Designing a minibinder for an Arthrobacter DUF559 protein

The surface this binder covers is a largely hydrophobic patch on a DUF559 domain-containing protein from Arthrobacter. It runs along a helix near the end of the target chain and spreads onto neighbouring strands and loops. The binder has 74 residues in three helices, with the second and third making most of the contact.

Target sequence, possibly one domain of the protein: MRLILARTKLGEPVLNHVIRNSWGQPAVWPDAAYPEHRLALQYDGGHHSDPVQAARDRKRQEVTERLGWTELRIFKDDLDGDKPFVVEKVRATLQGLLRRQASGTWGSAP

Starting binder: MSEEERAARRARLAREYRREIEEALRALRENPGDIQALVSLLLGLAGLYEVTGDFAEVERYLDRLEEIYRAARQ

A model of the two together, with the target as the first chain:
């Protein structure tokens, strides 16, 4: 089943989507989402050196991924930095999406 | 659906994904901070690889993306 990616023309992100757990309870509030691709965006403001915030971000990502979504985190500095760090993120996210499709996770909904 | 029809659909989808990727790269060259264009590129690349299996083509697009962000630093 490849219908989600193969049939989708890229549209507007959903800015108020709530990712819910298997009981229907709110679990993650992405800054933007593409629900048909199970892709969540988190746009963080470049404060990543704070260990407490880093731990929160890791936990959010773990929950997001456990619920079958892929999280792309974009810091303001990724777009202005010396290295194209955002390109590395895109490559990793792409590999994640392709891995999920190969397993059938993205193409099948229970 | 026949094999010929399935192959024709894959070819059409590949052309559509390539067009979307090129549009996203153009938008990112004009505005490297265009997150919607970046996501469009990501999803187009995933779709293109799904229908073609051509990782080398995907890597060439990623090289162009890297060039865009490297140039934008200037």
């Amino acid at each position: 089943m490849r219908l989600i990616l193969a049939r989708t023309k890229l549209g507007e992100p959903v800015l108020n989507h709530v990712i819910r757990n298997s009981w229907g309870q709110p679990a993650v509030w992405p800054d933007a989402a593409y629900p048909e691709h199970r892709l969540a965006l988190q746009y963080d403001g470049g404060h990543h050196s704070d260990p407490v915030q880093a731990a929160r971000d890791r936990k959010r990502q773990e929950v997001t991924e456990r619920l079958g979504w892929t999280e792309l985190r974009i810091f303001k500095d990724d777009l202005d930095g010396d290295k194209p760090f955002v390109v590395e993120k895109v490559r990793a996210t792409l590999q994640g999406l392709l891995r999920r499709q190969a397993s059938g996770t993205w193409g099948s909904a229970p | 659906m026949s094999e010929e029809e399935r192959a024709a659909r894959r070819a059409r989808l590949a052309r559509e994904y390539r067009r979307e990727i090129e549009e996203a790269l153009r938008a990112l060259r004009e505005n490297p901070g265009d997150i919607q264009a970046l996501v469009s590129l990501l999803l187009g690349l995933a779709g293109l690889y799904e229908v073609t299996g051509d990782f080398a083509e995907v890597e060439r697009y990623l090289d162009r993306l890297e060039e865009i962000y490297r140039a934008a630093r200037q």

Each step makes one mutation in the parent, meaning the best design so far. All structures, and all verdicts on binding, come from computation rather than measurement.

What does Leu42Tyr do in the binder's second helix?

Result: The modelled interaction gets far weaker, and the parent stays. Leu42 rests against the target's Thr93, Leu94 and Leu97, whereas the tyrosine variant has no reliable docked position. Its larger, polar-tipped ring probably fits this spot poorly.

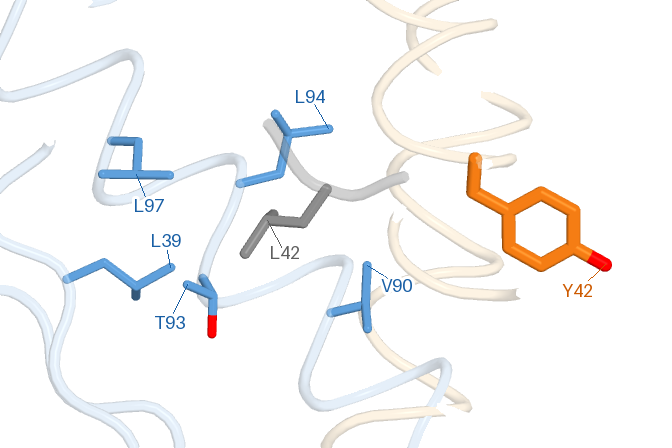
Leu42Tyr is laid onto the parent's pose near target Thr93, Leu94 and Leu97, with the old side chain gray, the new one orange and target residues blue. The close-ups each come from a single predicted structure, whose polar contacts are dashed; the discussion ignores those that don't recur across predictions.

How does Phe55Trp fare in the third helix?

Result: It is predicted to improve binding, and the variant becomes the parent. Phe55 has no lasting contact with the target, but tryptophan lies against the target's Leu94 and Gln95. The larger ring system seems to span a gap that phenylalanine cannot.

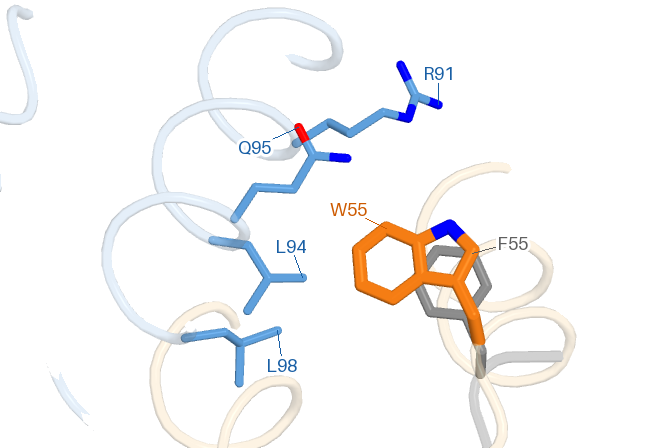
Phe55Trp is shown with target Arg91, Leu94, Gln95 and Leu98.

What about Glu59Gln, one turn along that helix?

Result: Computed binding goes down, so Glu59 stays. Glutamate forms a salt bridge with the target's Arg91, which neutral glutamine only grazes. The binder also shifts, and its Trp55 loses contact with target Gln95, so the cost cannot be pinned on charge alone.

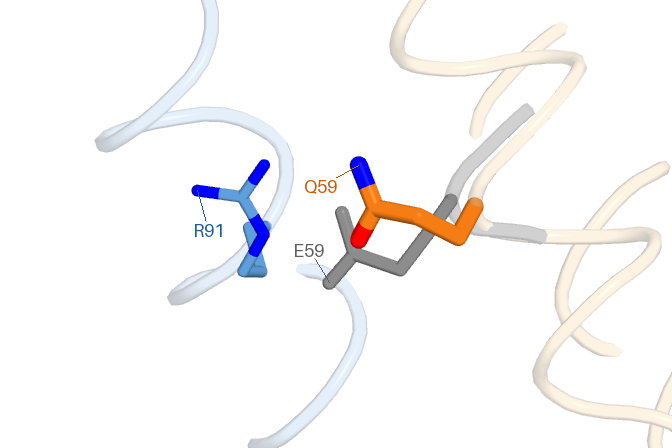
Glu59Gln is shown beside target Arg91.

What happens with Trp55Met?

Result: The mutation is expected to reduce affinity and is dropped. Tryptophan's packing against the target's Leu94 and Gln95 gives way to a faint touch on Leu98. Methionine is hydrophobic too, but probably lacks the broad, flat surface that suits this site.

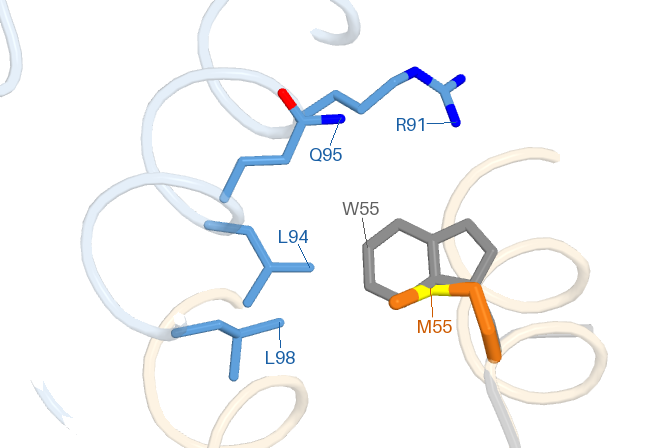
Trp55Met is shown with target Leu94, Gln95 and Leu98.

How does the second helix take Leu45Met?

Result: Predicted binding is about the same, and the parent is kept. Both side chains lean on the target's Leu94, and binder Leu62 picks up a contact with target Val87. Either of these similarly sized hydrophobic residues appears to do the job.

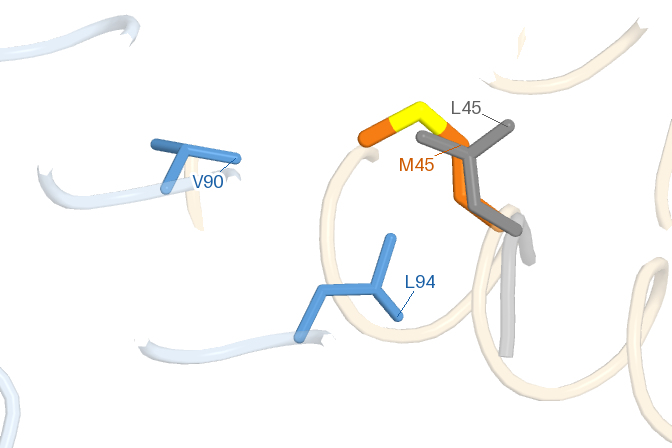
Leu45Met is shown near target Val90 and Leu94.

And Ala46Lys, at the neighbouring position?

Result: The modelled interaction gets stronger, making this the new parent. Alanine only brushes the target's Leu94, Leu98 and Gln101. Lysine lays its carbon chain against Leu94 and Leu97 and hydrogen bonds to His37 and Gln101, which plausibly suits a place where hydrophobic surface meets polar groups. Binder Glu50 also gains a hydrogen bond to target Gln101, while the binder's Ile35 and Val39 lose some packing.

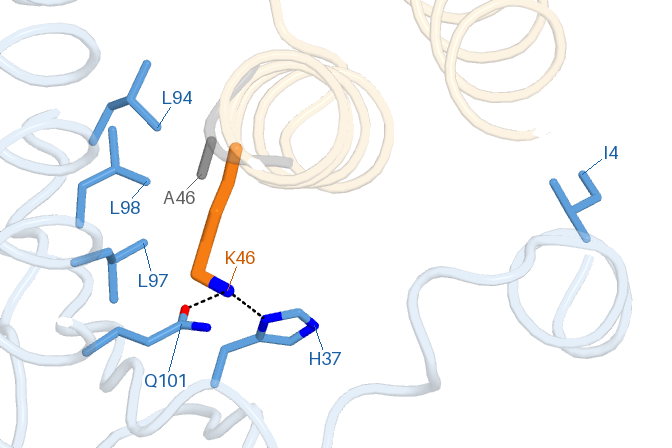
Ala46Lys is shown with target His37, Leu94, Leu97 and Gln101.

What is the effect of Glu20Gln in the first helix?

Result: Computed binding hardly moves, so Glu20 remains. Glutamate skims the target's Thr8, Lys9 and Leu10, and glutamine skims just Leu10. Elsewhere, binder Val39 regains target Leu41 and binder Glu50 loses its bond to target Gln101. The charge at position 20 seems to matter little.

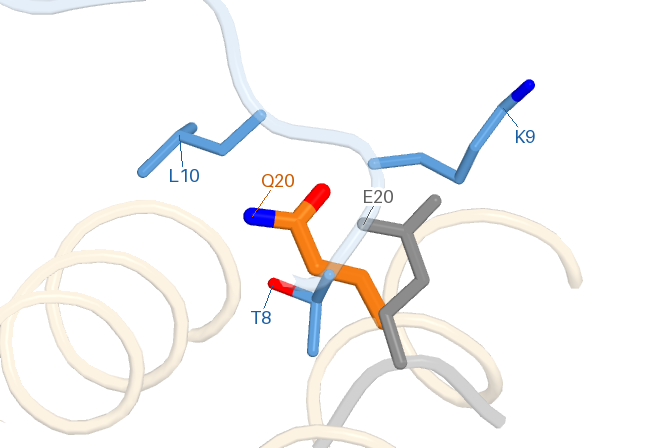
Glu20Gln is shown near target Thr8, Lys9 and Leu10.

How does Leu42Tyr behave in a parent carrying Trp55 and Lys46?

Result: It is again predicted to impair binding severely, and is discarded. Leucine sits against the target's Val90, Thr93, Leu94 and Leu97. Tyrosine keeps Thr93 and Leu94 and reaches target Leu39, but gives up Val90 and Leu97. Binder Val39 gains contacts, yet the binder's Leu38 and Leu43 lose packing and its Lys46 loses the bond to target His37. The ring appears to fit only by unsettling its neighbours.

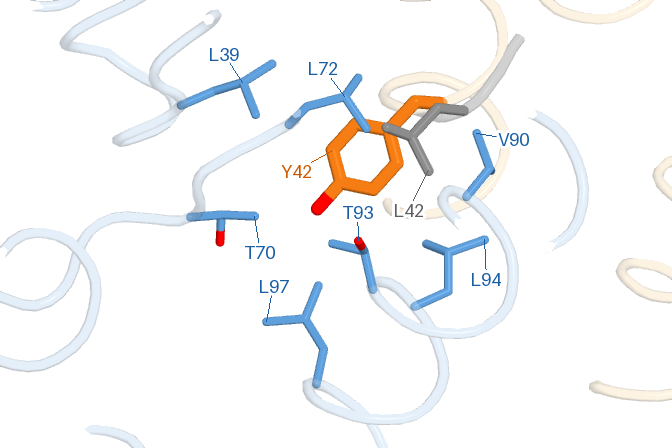
Leu42Tyr is shown among target Leu39, Val90, Thr93, Leu94 and Leu97.

What follows from Leu62Arg in the third helix?

Result: Expected affinity falls sharply, and Leu62 is retained. Leucine packs against the target's Arg91, while the arginine variant cannot be placed on the target with confidence. A likely cause is that it puts one positive charge beside another, where a nonpolar side chain sat.

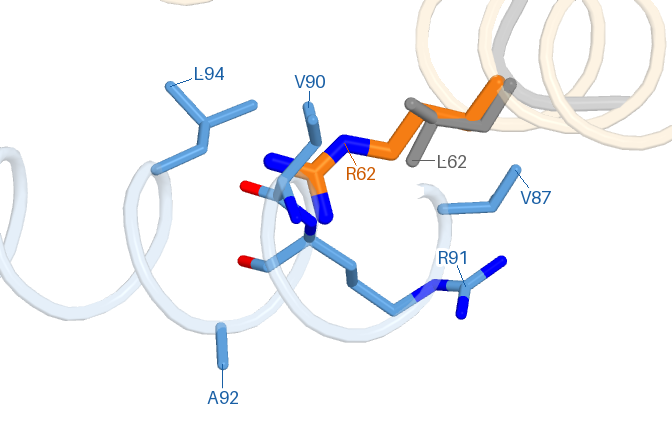
Leu62Arg is laid onto the parent's pose near target Val87, Val90, Arg91 and Leu94.

What does Gly33Arg do in the loop before the second helix?

Result: This mutation is expected to enhance affinity and is carried forward. Glycine, with no side chain, scarcely meets the target's Leu79. Arginine lies against Leu79 and forms a salt bridge with neighbouring Asp80. That pairing apparently outweighs the loss of binder Leu42's contact with target Leu97.

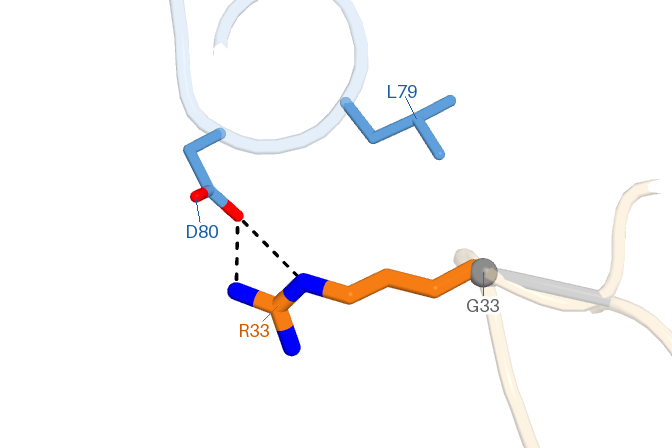
Gly33Arg is shown with target Leu79 and Asp80.

How does Leu42Ala compare with this parent?

Result: Computed binding drops, and leucine stays. Leu42 fits against the target's Val90, Thr93 and Leu94, whereas alanine makes only glancing contact with Val90 and Leu94, probably leaving the site underfilled. The binder's Gln36 and Ser40 also lose their contacts with target Gly11.

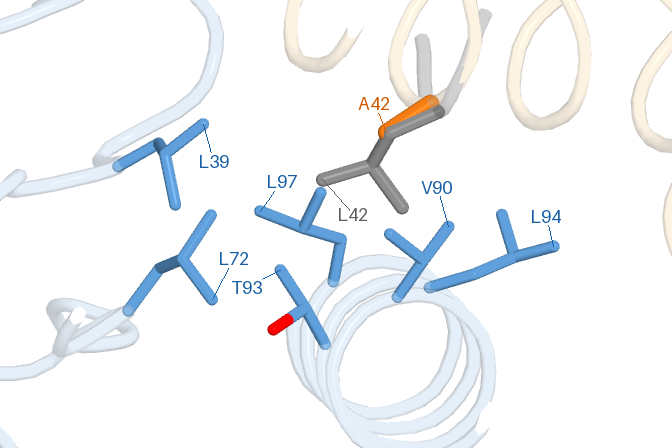
Leu42Ala is shown near target Val90, Thr93, Leu94 and Leu97.

What happens in the loop with Arg33Met?

Result: The modelled interaction weakens, so Arg33 is kept. Methionine still lies on the target's Leu79 and adds Lys76, but cannot form the salt bridge with Asp80. This suggests that arginine's charge contributes beyond its packing. The contacts with target Gly11 vanish here too.

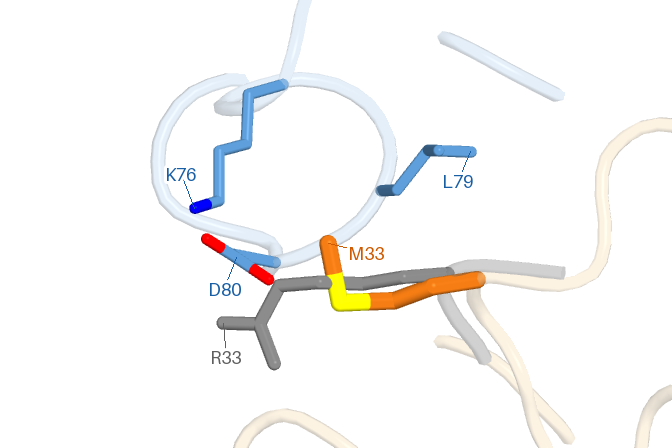
Arg33Met is shown with target Lys76, Leu79 and Asp80.

What does Trp55Phe, a return to the starting residue, do?

Result: It is predicted to impair binding, and tryptophan stays. The packing on the target's Leu94 and Gln95 disappears, with phenylalanine again finding no stable partner, consistent with a need for the larger ring. The contacts with target Gly11 are lost once more. Since that happens with mutations at quite different sites, they may simply be fragile in the model.

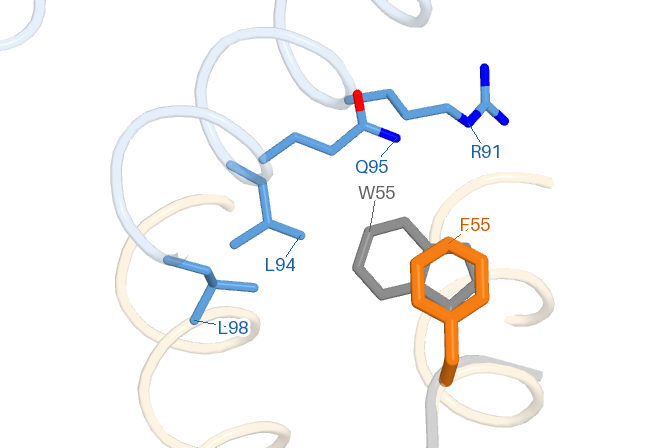
Trp55Phe is shown with target Leu94, Gln95 and Leu98.

How does Glu59Thr fare?

Result: Expected affinity is essentially unchanged, and the parent stands. Threonine gives up the salt bridge with the target's Arg91 and makes no lasting contact of its own, while binder Leu42 gains target Leu97 and binder Glu66 gains target Val87. The salt bridge therefore looks dispensable. Glutamine's poorer showing in an earlier parent may reflect the shift in pose, though the contacts do not settle this.

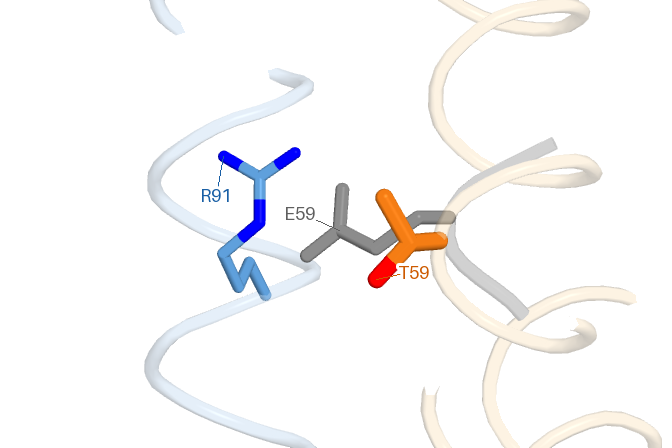
Glu59Thr is shown beside target Arg91.

What is the effect of Lys46Leu?

Result: Computed binding goes down, leaving Lys46 in place. Leucine packs against the target's Leu94, Leu97, Leu98 and Gln101, but cannot make lysine's hydrogen bonds to His37 and Gln101. The contacts with target Gly11 also go. Extra packing does not appear to make up for the polar tip.

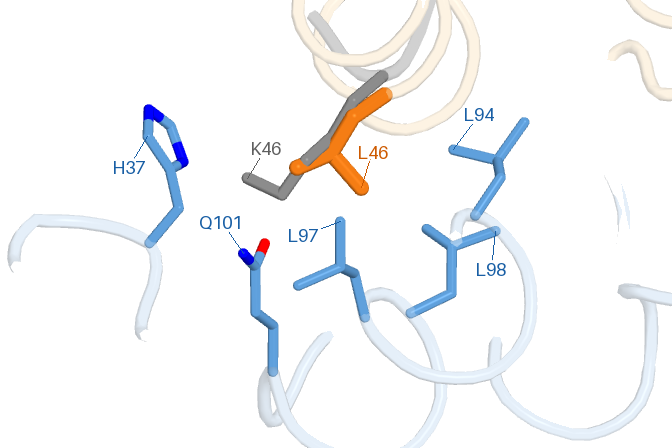
Lys46Leu is shown with target His37, Leu94, Leu97, Leu98 and Gln101.

What about Val39Thr in the second helix?

Result: The modelled interaction gets weaker, and valine is retained. Val39 touches the target's Gly11 and Tyr34, while threonine keeps only Tyr34, and the binder's Gln36 and Ser40 also leave Gly11. The two side chains have nearly the same shape, so the likely problem is a hydroxyl where a methyl group suits better.

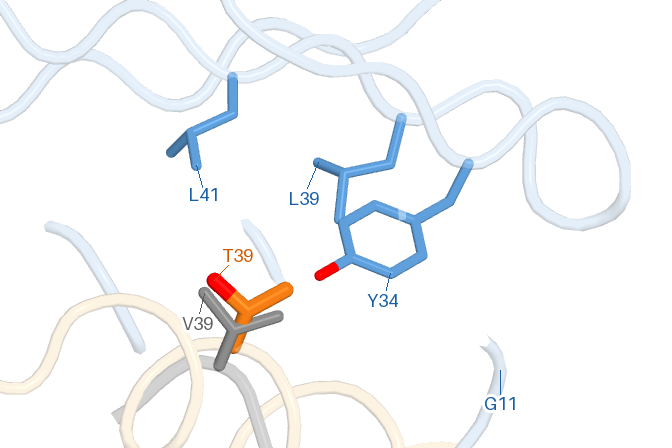
Val39Thr is shown with target Gly11, Tyr34, Leu39 and Leu41.

What does Arg70Gln do near the end of the third helix?

Result: Predicted binding stays level, and the mutation is not adopted. Arginine has no persistent contact with the target, and glutamine only brushes the target's Lys83. The position seems too peripheral for this swap to matter.

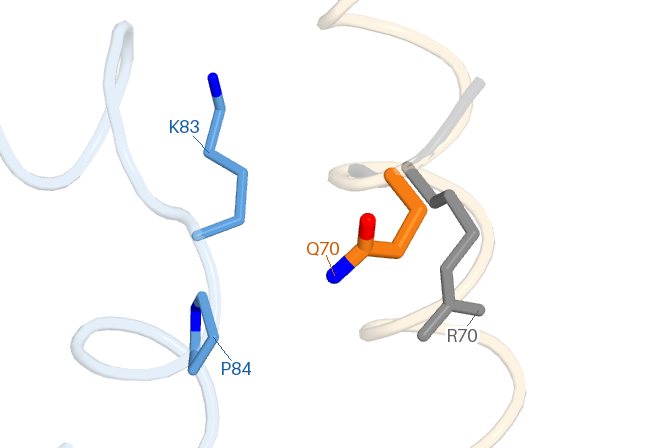
Arg70Gln is shown near target Lys83 and Pro84.

The best design overall carries Gly33Arg, Ala46Lys and Phe55Trp. It is predicted to bind far better than the starting design, and its interface is modelled with confidence.

Final binder: MSEEERAARRARLAREYRREIEEALRALRENPRDIQALVSLLLGLKGLYEVTGDWAEVERYLDRLEEIYRAARQ

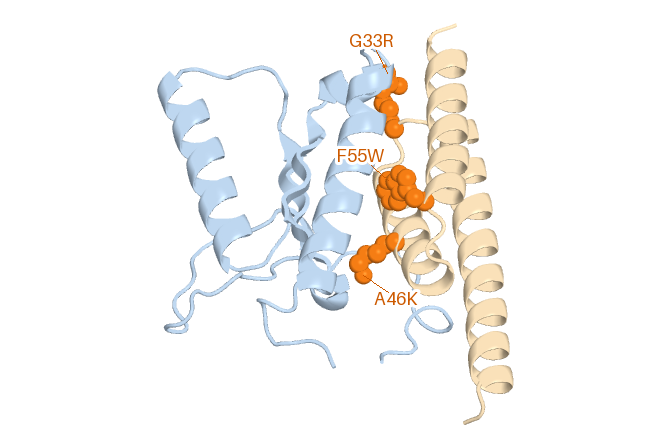
The final complex has the target in pale blue and the binder in pale orange, with the side chains changed from the start as orange spheres.

On this target, the predictions favor a close-fitting nonpolar centre. Binder position 42 prefers leucine against the target's Val90, Thr93 and Leu94. Leucine at 62 against target Arg91 and valine at 39 against target Tyr34 are also preferred, and position 45 accepts leucine or methionine. The binder's Leu38, Leu43, Tyr49, Leu65 and Tyr69 add packing, though none is tested here.

Around that centre, the predictions favor side chains with reach: tryptophan at 55 for the target's Leu94 and Gln95, lysine at 46 to combine packing with hydrogen bonds to target His37 and Gln101, and arginine at 33 for target Leu79 and Asp80. Positions 20 and 70 tolerate glutamine, and 59 tolerates threonine but not glutamine. The changes most strongly disfavored are tyrosine at 42 and arginine at 62. The models also advise against alanine at 42, a hydroxyl at 39, smaller side chains at 55, and purely hydrophobic replacements at 33 and 46.